Antibody variants against a Gordonia pyridoxamine 5'-phosphate oxidase family protein

The starting design is an antibody Fv that sits against a pyridoxamine 5'-phosphate oxidase family protein from Gordonia, covering a helix near the target's N-terminus and several nearby loops. All structures and binding outcomes here are computed predictions, not experimental observations.

Target sequence: MALTKPEREAFLSEPHVAALSVEAEPGRAPLTVPVWYQYEPGGRPWLLTGTESRKLQLIRTAGRFTLMVDEVSPRLMYVAVSGDAVDMVPGTRGDLQEMAARYLPPQAVDPYVEMAEKDHGPQTKLFLEPKQWVSLDLGAL

Starting design: VH: QVQLVQSGAEVKKPGASVKVSCKAFGYTFTDYLIHWVRQAPGQGLEWVGWINPRYGITNYAQKFQGRVTMTRDTSISTAYMELSRLRSDDTAVYYCARGPGPPHILDIWGQGTMVTVSS VL: DIQMTQSPSSVSASVGDRVTIACRASESIDTNLNWYQQRPGKAPQLLIYAADIPQSGVPSRFSGSGSGTDFTLTINSLQPEDFATYYCQQMEEYPPTFGGGTKLEIK

The two are predicted to dock like this:
Amino acid sequence: MALTKPEREAFLSEPHVAALSVEAEPGRAPLTVPVWYQYEPGGRPWLLTGTESRKLQLIRTAGRFTLMVDEVSPRLMYVAVSGDAVDMVPGTRGDLQEMAARYLPPQAVDPYVEMAEKDHGPQTKLFLEPKQWVSLDLGAL
Amino acid sequence: QVQLVQSGAEVKKPGASVKVSCKAFGYTFTDYLIHWVRQAPGQGLEWVGWINPRYGITNYAQKFQGRVTMTRDTSISTAYMELSRLRSDDTAVYYCARGPGPPHILDIWGQGTMVTVSS
Amino acid sequence: DIQMTQSPSSVSASVGDRVTIACRASESIDTNLNWYQQRPGKAPQLLIYAADIPQSGVPSRFSGSGSGTDFTLTINSLQPEDFATYYCQQMEEYPPTFGGGTKLEIK
């Protein structure tokens, strides 16, 4: 069964690792890579990516992308959201801290942020304007 | 047996805060949302919000945004709802209810906690 | 917000009667409608979900129907324990909203 709007938004609010998918050059398969993202029900997902990254170059060209998240336990289900790439702004240390706190244990947040600032270069904060949702709930295993 | 057990009745003055607890028994606490729903005397039901116990993520009805805080302690399988800056129209029975993922239903309810706000 | 309108607000009936309670949504909610029963002084209990699926342990005399905006709860052959207030609820969009309730009284 497809998820209702409240169900898919509640699921997307959980810190799953998303598959980001964006179209590539004609004749090539889409680029698909894992990303961290932030999302609150009713809002726009956002993510941080390197300002010089291949994924951001492709997103600028295409103007759109997809995030897909899934789970096997306690339920077998997935949610994909596609839409327009909007509001590309410089990422901040505060954005890094927020994102890291969402996915990492508290004690790992500061070490990760320090490493990311040192090693990952400038970051772009990128928003997705949701346009289309695909979802399926296959139930508890 | 699956059940939710809430803290006892509270009497408060306007401007105060109240914190209601909801302890879960008989199931994996972190697998289900905990919703809070209130019912003023002689009135219908009103959704306040939910907390995801696994992640601590919350979602509040706009009416309560800025006045409600939902938390949990997974070590004792307990959810909490705190409502601040109370006024007389916050007088109600406050229920917690378990919501499995899809479908989003409220399949198990606590017994309710009467919160009375009077000057 | 999606408004849920129940009618009638109250109904008087006798044991053995058939009662129909209506619920209308201000916009389409597909089949994402639940029914709850609340006996006096008690918490609500889930009765029917997804418009027409009875919760485990619910007597067969309870049935739900409808899709889109118009929904019905039917109780066949009323029993003494069925005198309660009934609420519909949509879960199609946040915030989830409830109907105003239908009080079923013995007559």

Antibody residues carry H: for the heavy chain or L: for the light chain, and target residues have no prefix. Numbering runs sequentially along each chain.

In CDR-H3, H:Pro102 nestles among Leu3, Glu7, Met77 and Asp137 while its backbone hydrogen-bonds to Arg75. H:His104 lies against Glu7 and bonds to it through its own backbone. In CDR-H2, H:Trp50 covers Ala10 and Pro41, H:Asn52 hydrogen-bonds to Glu14, and H:Tyr55, H:Ile57 and H:Asn59 extend the footprint. H:Asp31 meets Pro74, while L:Asn32 and L:Tyr94 reach Thr4 and Pro6, respectively.

1. Q: With H:H104F and L:E92D, is binding tightened or loosened?

A: Greatly loosened, by the look of the prediction. Phenylalanine replaces the polar ring beside Glu7, and aspartate shortens an acid that only grazes Lys5 and Pro6. The variant has no reliable pose, and neither mutation can be blamed individually.

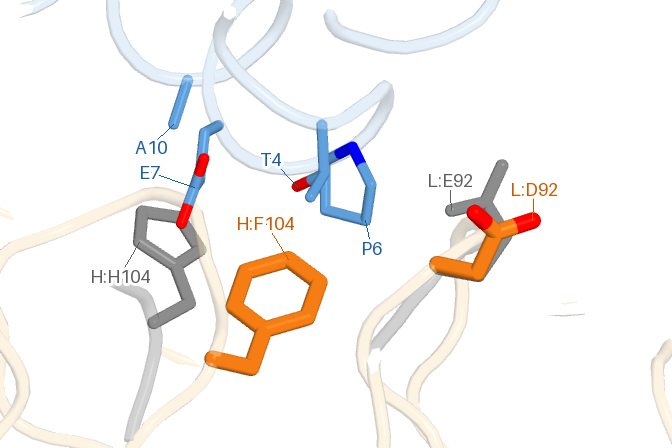
H:H104F and L:E92D are overlaid on the earlier pose near Pro6, Glu7 and Ala10, with old side chains gray, new ones orange and target residues blue. In every panel, a dashed line is a polar contact in that particular model; the description keeps to bonds found in a majority of the models.

2. Q: What is the predicted effect of L:Y94N on binding?

A: Negative, and strongly so. L:Tyr94, in CDR-L3, rests on Pro6 and hydrogen-bonds to its backbone. Asparagine can also donate a hydrogen bond, but probably lacks the reach and flat surface to do both jobs.

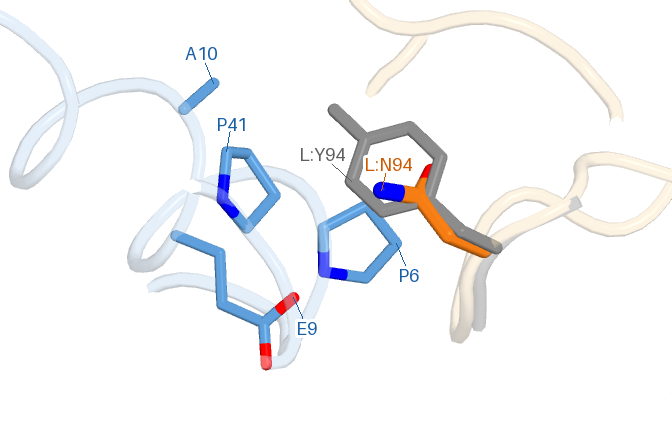
L:Y94N is overlaid on the earlier pose beside Pro6, Glu9, Ala10 and Pro41.

3. Q: Is the variant with H:Y55T and H:I57Y a stronger binder?

A: No, it is predicted to be much weaker. H:Tyr55 lies over Glu14 and Pro15, and H:Ile57 touches Ser13 at the helix's end. Threonine may leave a gap, or the new tyrosine may crowd the helix, but the pairing cannot separate these possibilities.

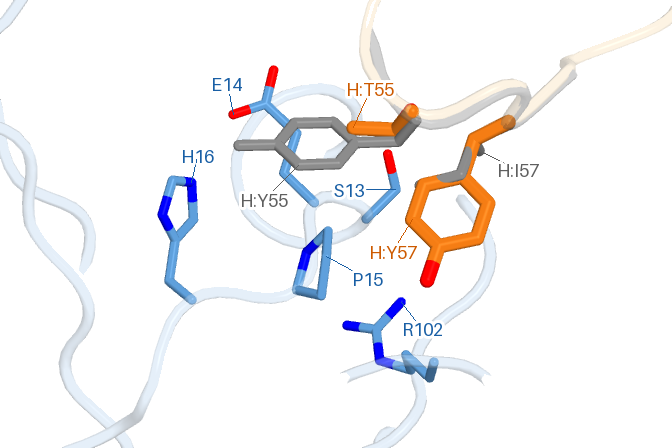
H:Y55T and H:I57Y are placed on the earlier pose near Ser13, Glu14 and Pro15.

4. Q: Is the variant with H:D31N and L:E92R going to bind worse?

A: Yes, far worse, according to the model. One mutation removes a negative charge beside Pro74, and the other reverses one near Lys5 and Pro6. Arginine could repel Lys5, though without a dependable pose this is conjecture.

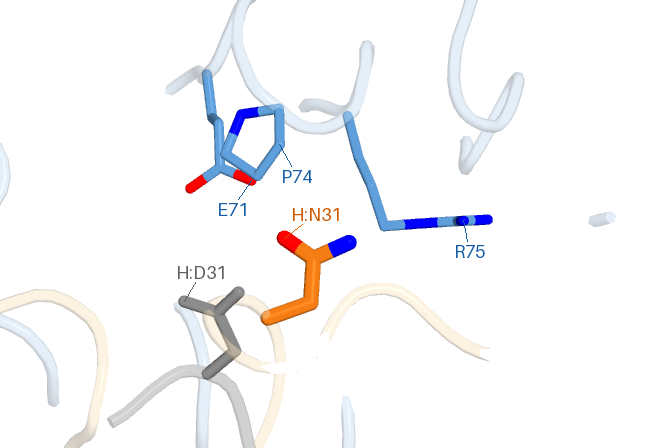
H:D31N appears with Glu71, Pro74 and Arg75.

5. Q: Is the L:Y94G version a better binder than the best design so far?

A: No, it is modelled as a much poorer one. Glycine removes both the ring against Pro6 and the hydroxyl available for hydrogen bonding, and may make the loop more flexible. As with asparagine, losing tyrosine appears costly.

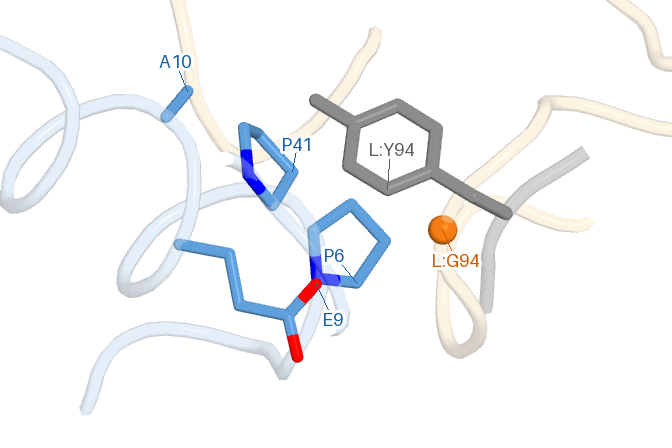
L:Y94G is set on the earlier pose near Pro6, Glu9, Ala10 and Pro41.

6. Q: Is binding diminished with H:D31W and H:R54Q?

A: Yes, predicted binding is sharply diminished, so the starting design still stands. H:Asp31 contacts Pro74, which H:Arg54 only brushes. Tryptophan may be too bulky beside this target loop, or the arginine's charge may be missed.

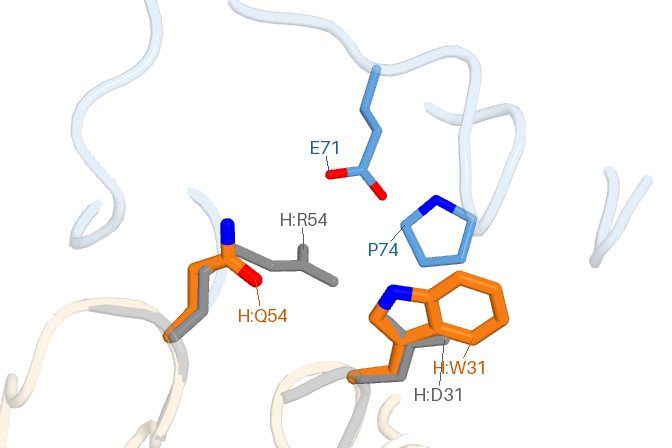
H:D31W and H:R54Q are overlaid on the earlier pose beside Glu71 and Pro74.

7. Q: Does H:G101I tighten or loosen binding?

A: It tightens binding, going by the prediction. H:Gly101 has no lasting contact with the target, whereas isoleucine reaches from CDR-H3 to Glu7 and Ala10. Its branched hydrocarbon probably fills space against the helix and buries the alanine's methyl group. The mutation is carried forward.

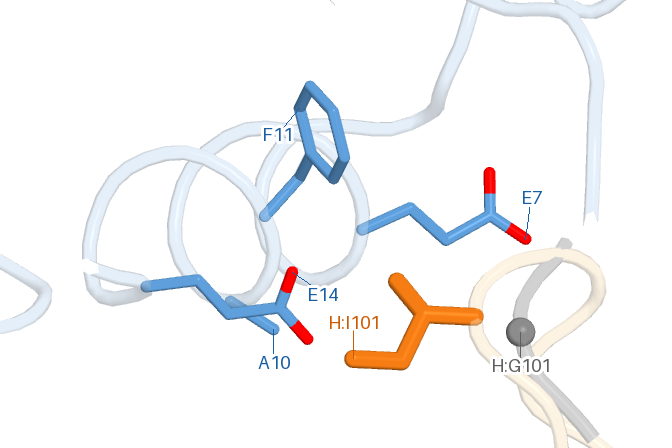
H:G101I is shown with Glu7, Ala10, Phe11 and Glu14.

8. Q: What is the computed effect of H:H104Y on binding?

A: Negative, by a wide margin. In the best design so far, H:His104 fits against Pro6 and Glu7. Tyrosine is longer, and its hydroxyl may find neither room nor a partner there, but no trustworthy pose confirms this.

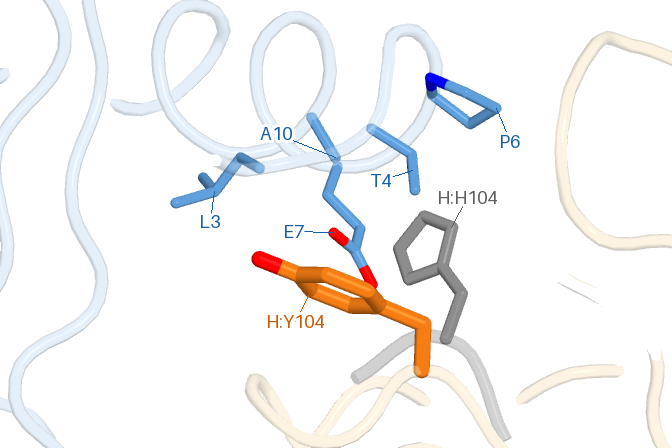
H:H104Y is placed on the earlier pose near Thr4, Pro6, Glu7 and Ala10.

9. Q: Is the L:Y94R variant a stronger binder?

A: No, it is expected to be far weaker. L:Tyr94 now touches Pro41 as well as Pro6, keeping its hydrogen bond. Arginine offers length and hydrogen-bond donors, but a flexible, charged chain seems a poor substitute for an aromatic ring against two prolines.

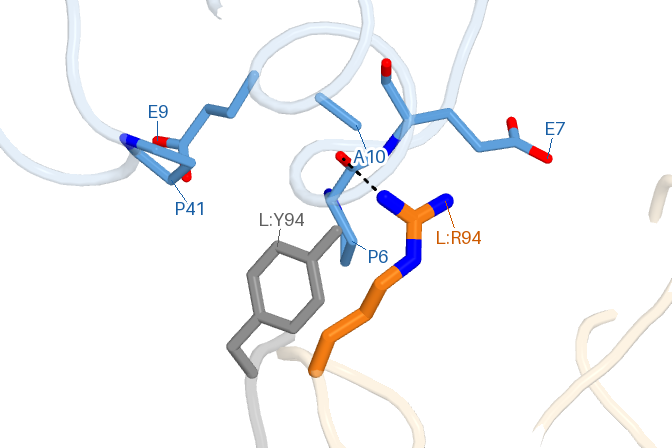
L:Y94R appears with Pro6, Glu7, Glu9 and Pro41.

10. Q: Will the H:P102N variant bind the target worse?

A: No, about equally in the prediction, and the mutation is not kept. Asparagine stays against Glu7 and Asp137 and hydrogen-bonds to the latter, but gives up Leu3, Met77 and the backbone bond to Arg75. Elsewhere, H:Ile101 gains Phe11 and Glu14, while H:Asp31 leaves Pro74. The gains and losses appear to cancel.

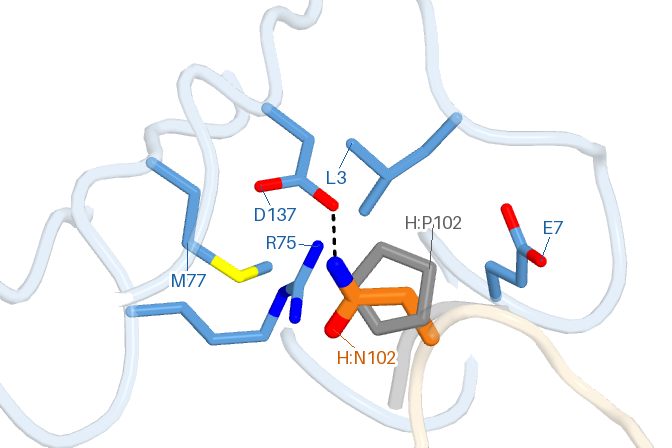
H:P102N is shown among Leu3, Glu7, Arg75, Met77 and Asp137.

11. Q: Is the H:H104Q version a better binder than the best design so far?

A: No, it is predicted to be far poorer. Glutamine is polar like histidine but has no ring to lay against Pro6 and Glu7. Since the hydrogen bond to Glu7 comes from the antibody's backbone, side-chain shape may matter more here than polarity.

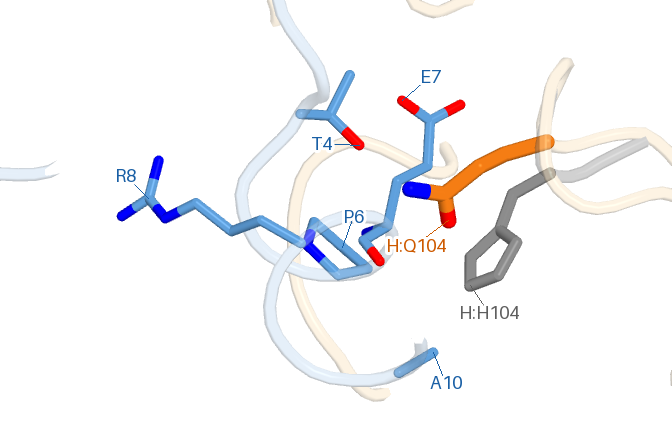
H:H104Q is set on the earlier pose beside Pro6, Glu7 and Ala10.

12. Q: Is binding diminished in the variant with H:H104F and L:P96F?

A: No, modelled binding is enhanced, and both mutations are kept. H:Phe104 retains histidine's contacts and adds Ala10. L:Phe96 reaches Pro6, where the original proline makes no consistent contact, although L:Tyr94 loses its hydrogen bond. The two new rings plausibly form a nonpolar cover for the helix. H:H104F also appears in the much poorer first variant, so its value may depend on the accompanying residues.

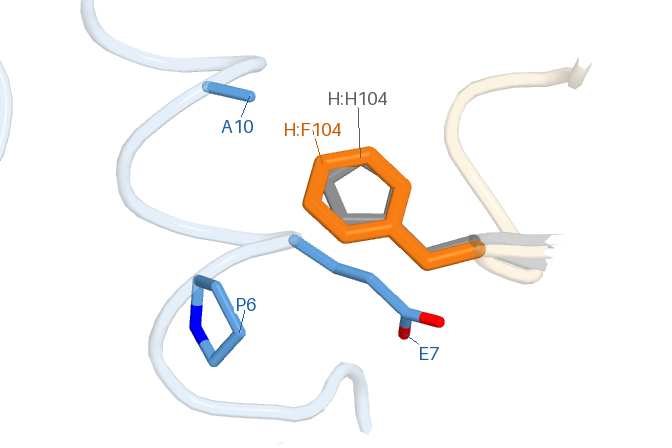
H:H104F is shown against Pro6, Glu7 and Ala10.

13. Q: With H:L33F and L:E92D, is binding tightened or loosened?

A: Tightened, by the model's estimate, and both are carried forward. In CDR-H1, H:Phe33 reaches Ala10, which leucine does not reliably do. L:Asp92 only skims Lys5 and Pro6, much as glutamate skims Pro6, and L:Tyr94 regains its hydrogen bond. Extra burial of Ala10 is a plausible cause, but neither mutation is tested alone.

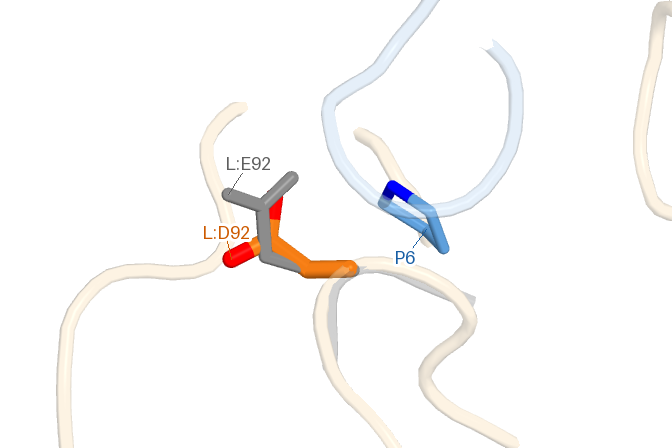
L:E92D appears beside Pro6.

14. Q: What is the expected effect of H:R54V with H:I57D on binding?

A: Negative, and heavily so. H:Arg54 now leans on Pro74, and H:Ile57 on Ser13. Valine may fall short of the proline, while aspartate replaces a nonpolar contact with a negative charge that nearby Glu14 could repel. Either or both could be responsible.

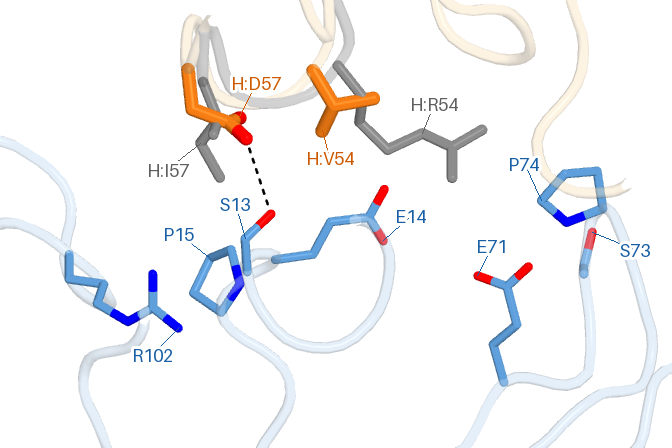
H:R54V and H:I57D are shown with Ser13, Glu14, Pro15 and Pro74.

15. Q: Is the variant with H:P102S and L:Q55A a stronger binder?

A: No, it is predicted to bind about as well, and neither mutation is kept. Serine trades proline's broad packing, including Leu3 and Met77, for hydrogen bonds to Glu7 and Asp137 and a backbone bond to Arg75. H:Ile101 picks up Met77, which may help compensate. Neither L:Gln55 nor L:Ala55 makes a lasting target contact.

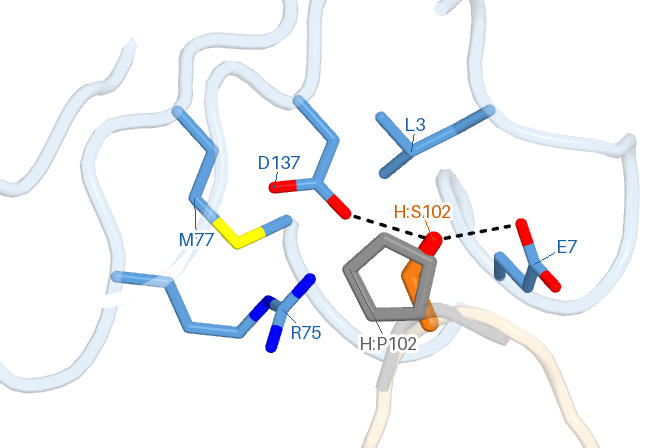
H:P102S appears among Leu3, Glu7, Arg75, Met77 and Asp137.

The best design overall is variant 13, carrying H:L33F, H:G101I, H:H104F, L:E92D and L:P96F. It is predicted to bind far better than the starting design, with a confidently modelled interface.

Final design: VH: QVQLVQSGAEVKKPGASVKVSCKAFGYTFTDYFIHWVRQAPGQGLEWVGWINPRYGITNYAQKFQGRVTMTRDTSISTAYMELSRLRSDDTAVYYCARGPIPPFILDIWGQGTMVTVSS VL: DIQMTQSPSSVSASVGDRVTIACRASESIDTNLNWYQQRPGKAPQLLIYAADIPQSGVPSRFSGSGSGTDFTLTINSLQPEDFATYYCQQMDEYPFTFGGGTKLEIK

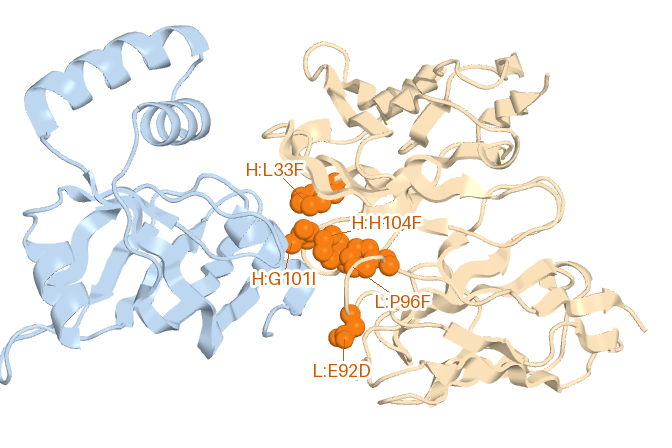
The whole final complex shows the target in pale blue, the antibody in pale orange and side chains that differ from the start as orange spheres.

For this target, the predictions favor nonpolar cover over the helix face formed by Pro6, Glu7 and Ala10. H:Ile101 supplies a branched side chain, the only improvement traced to a single mutation, and H:Phe33, H:Trp50, H:Phe104 and L:Phe96 supply aromatic rings. They also favor L:Tyr94, which combines packing against prolines with a hydrogen bond to the target's backbone. Position H:102 is more tolerant, accepting either proline's packing or a small polar side chain that bonds to Asp137.

Around this core, the predictions favor keeping H:Asp31 and H:Arg54 by Pro74, and H:Tyr55 and H:Ile57 by Ser13 to Pro15, though that evidence comes only from paired mutations. They disfavor asparagine, glycine or arginine at L:94, and tyrosine or glutamine at H:104. Phenylalanine at H:104 fares well only in variants that also carry H:Ile101 and L:Phe96, so these residues are best considered together.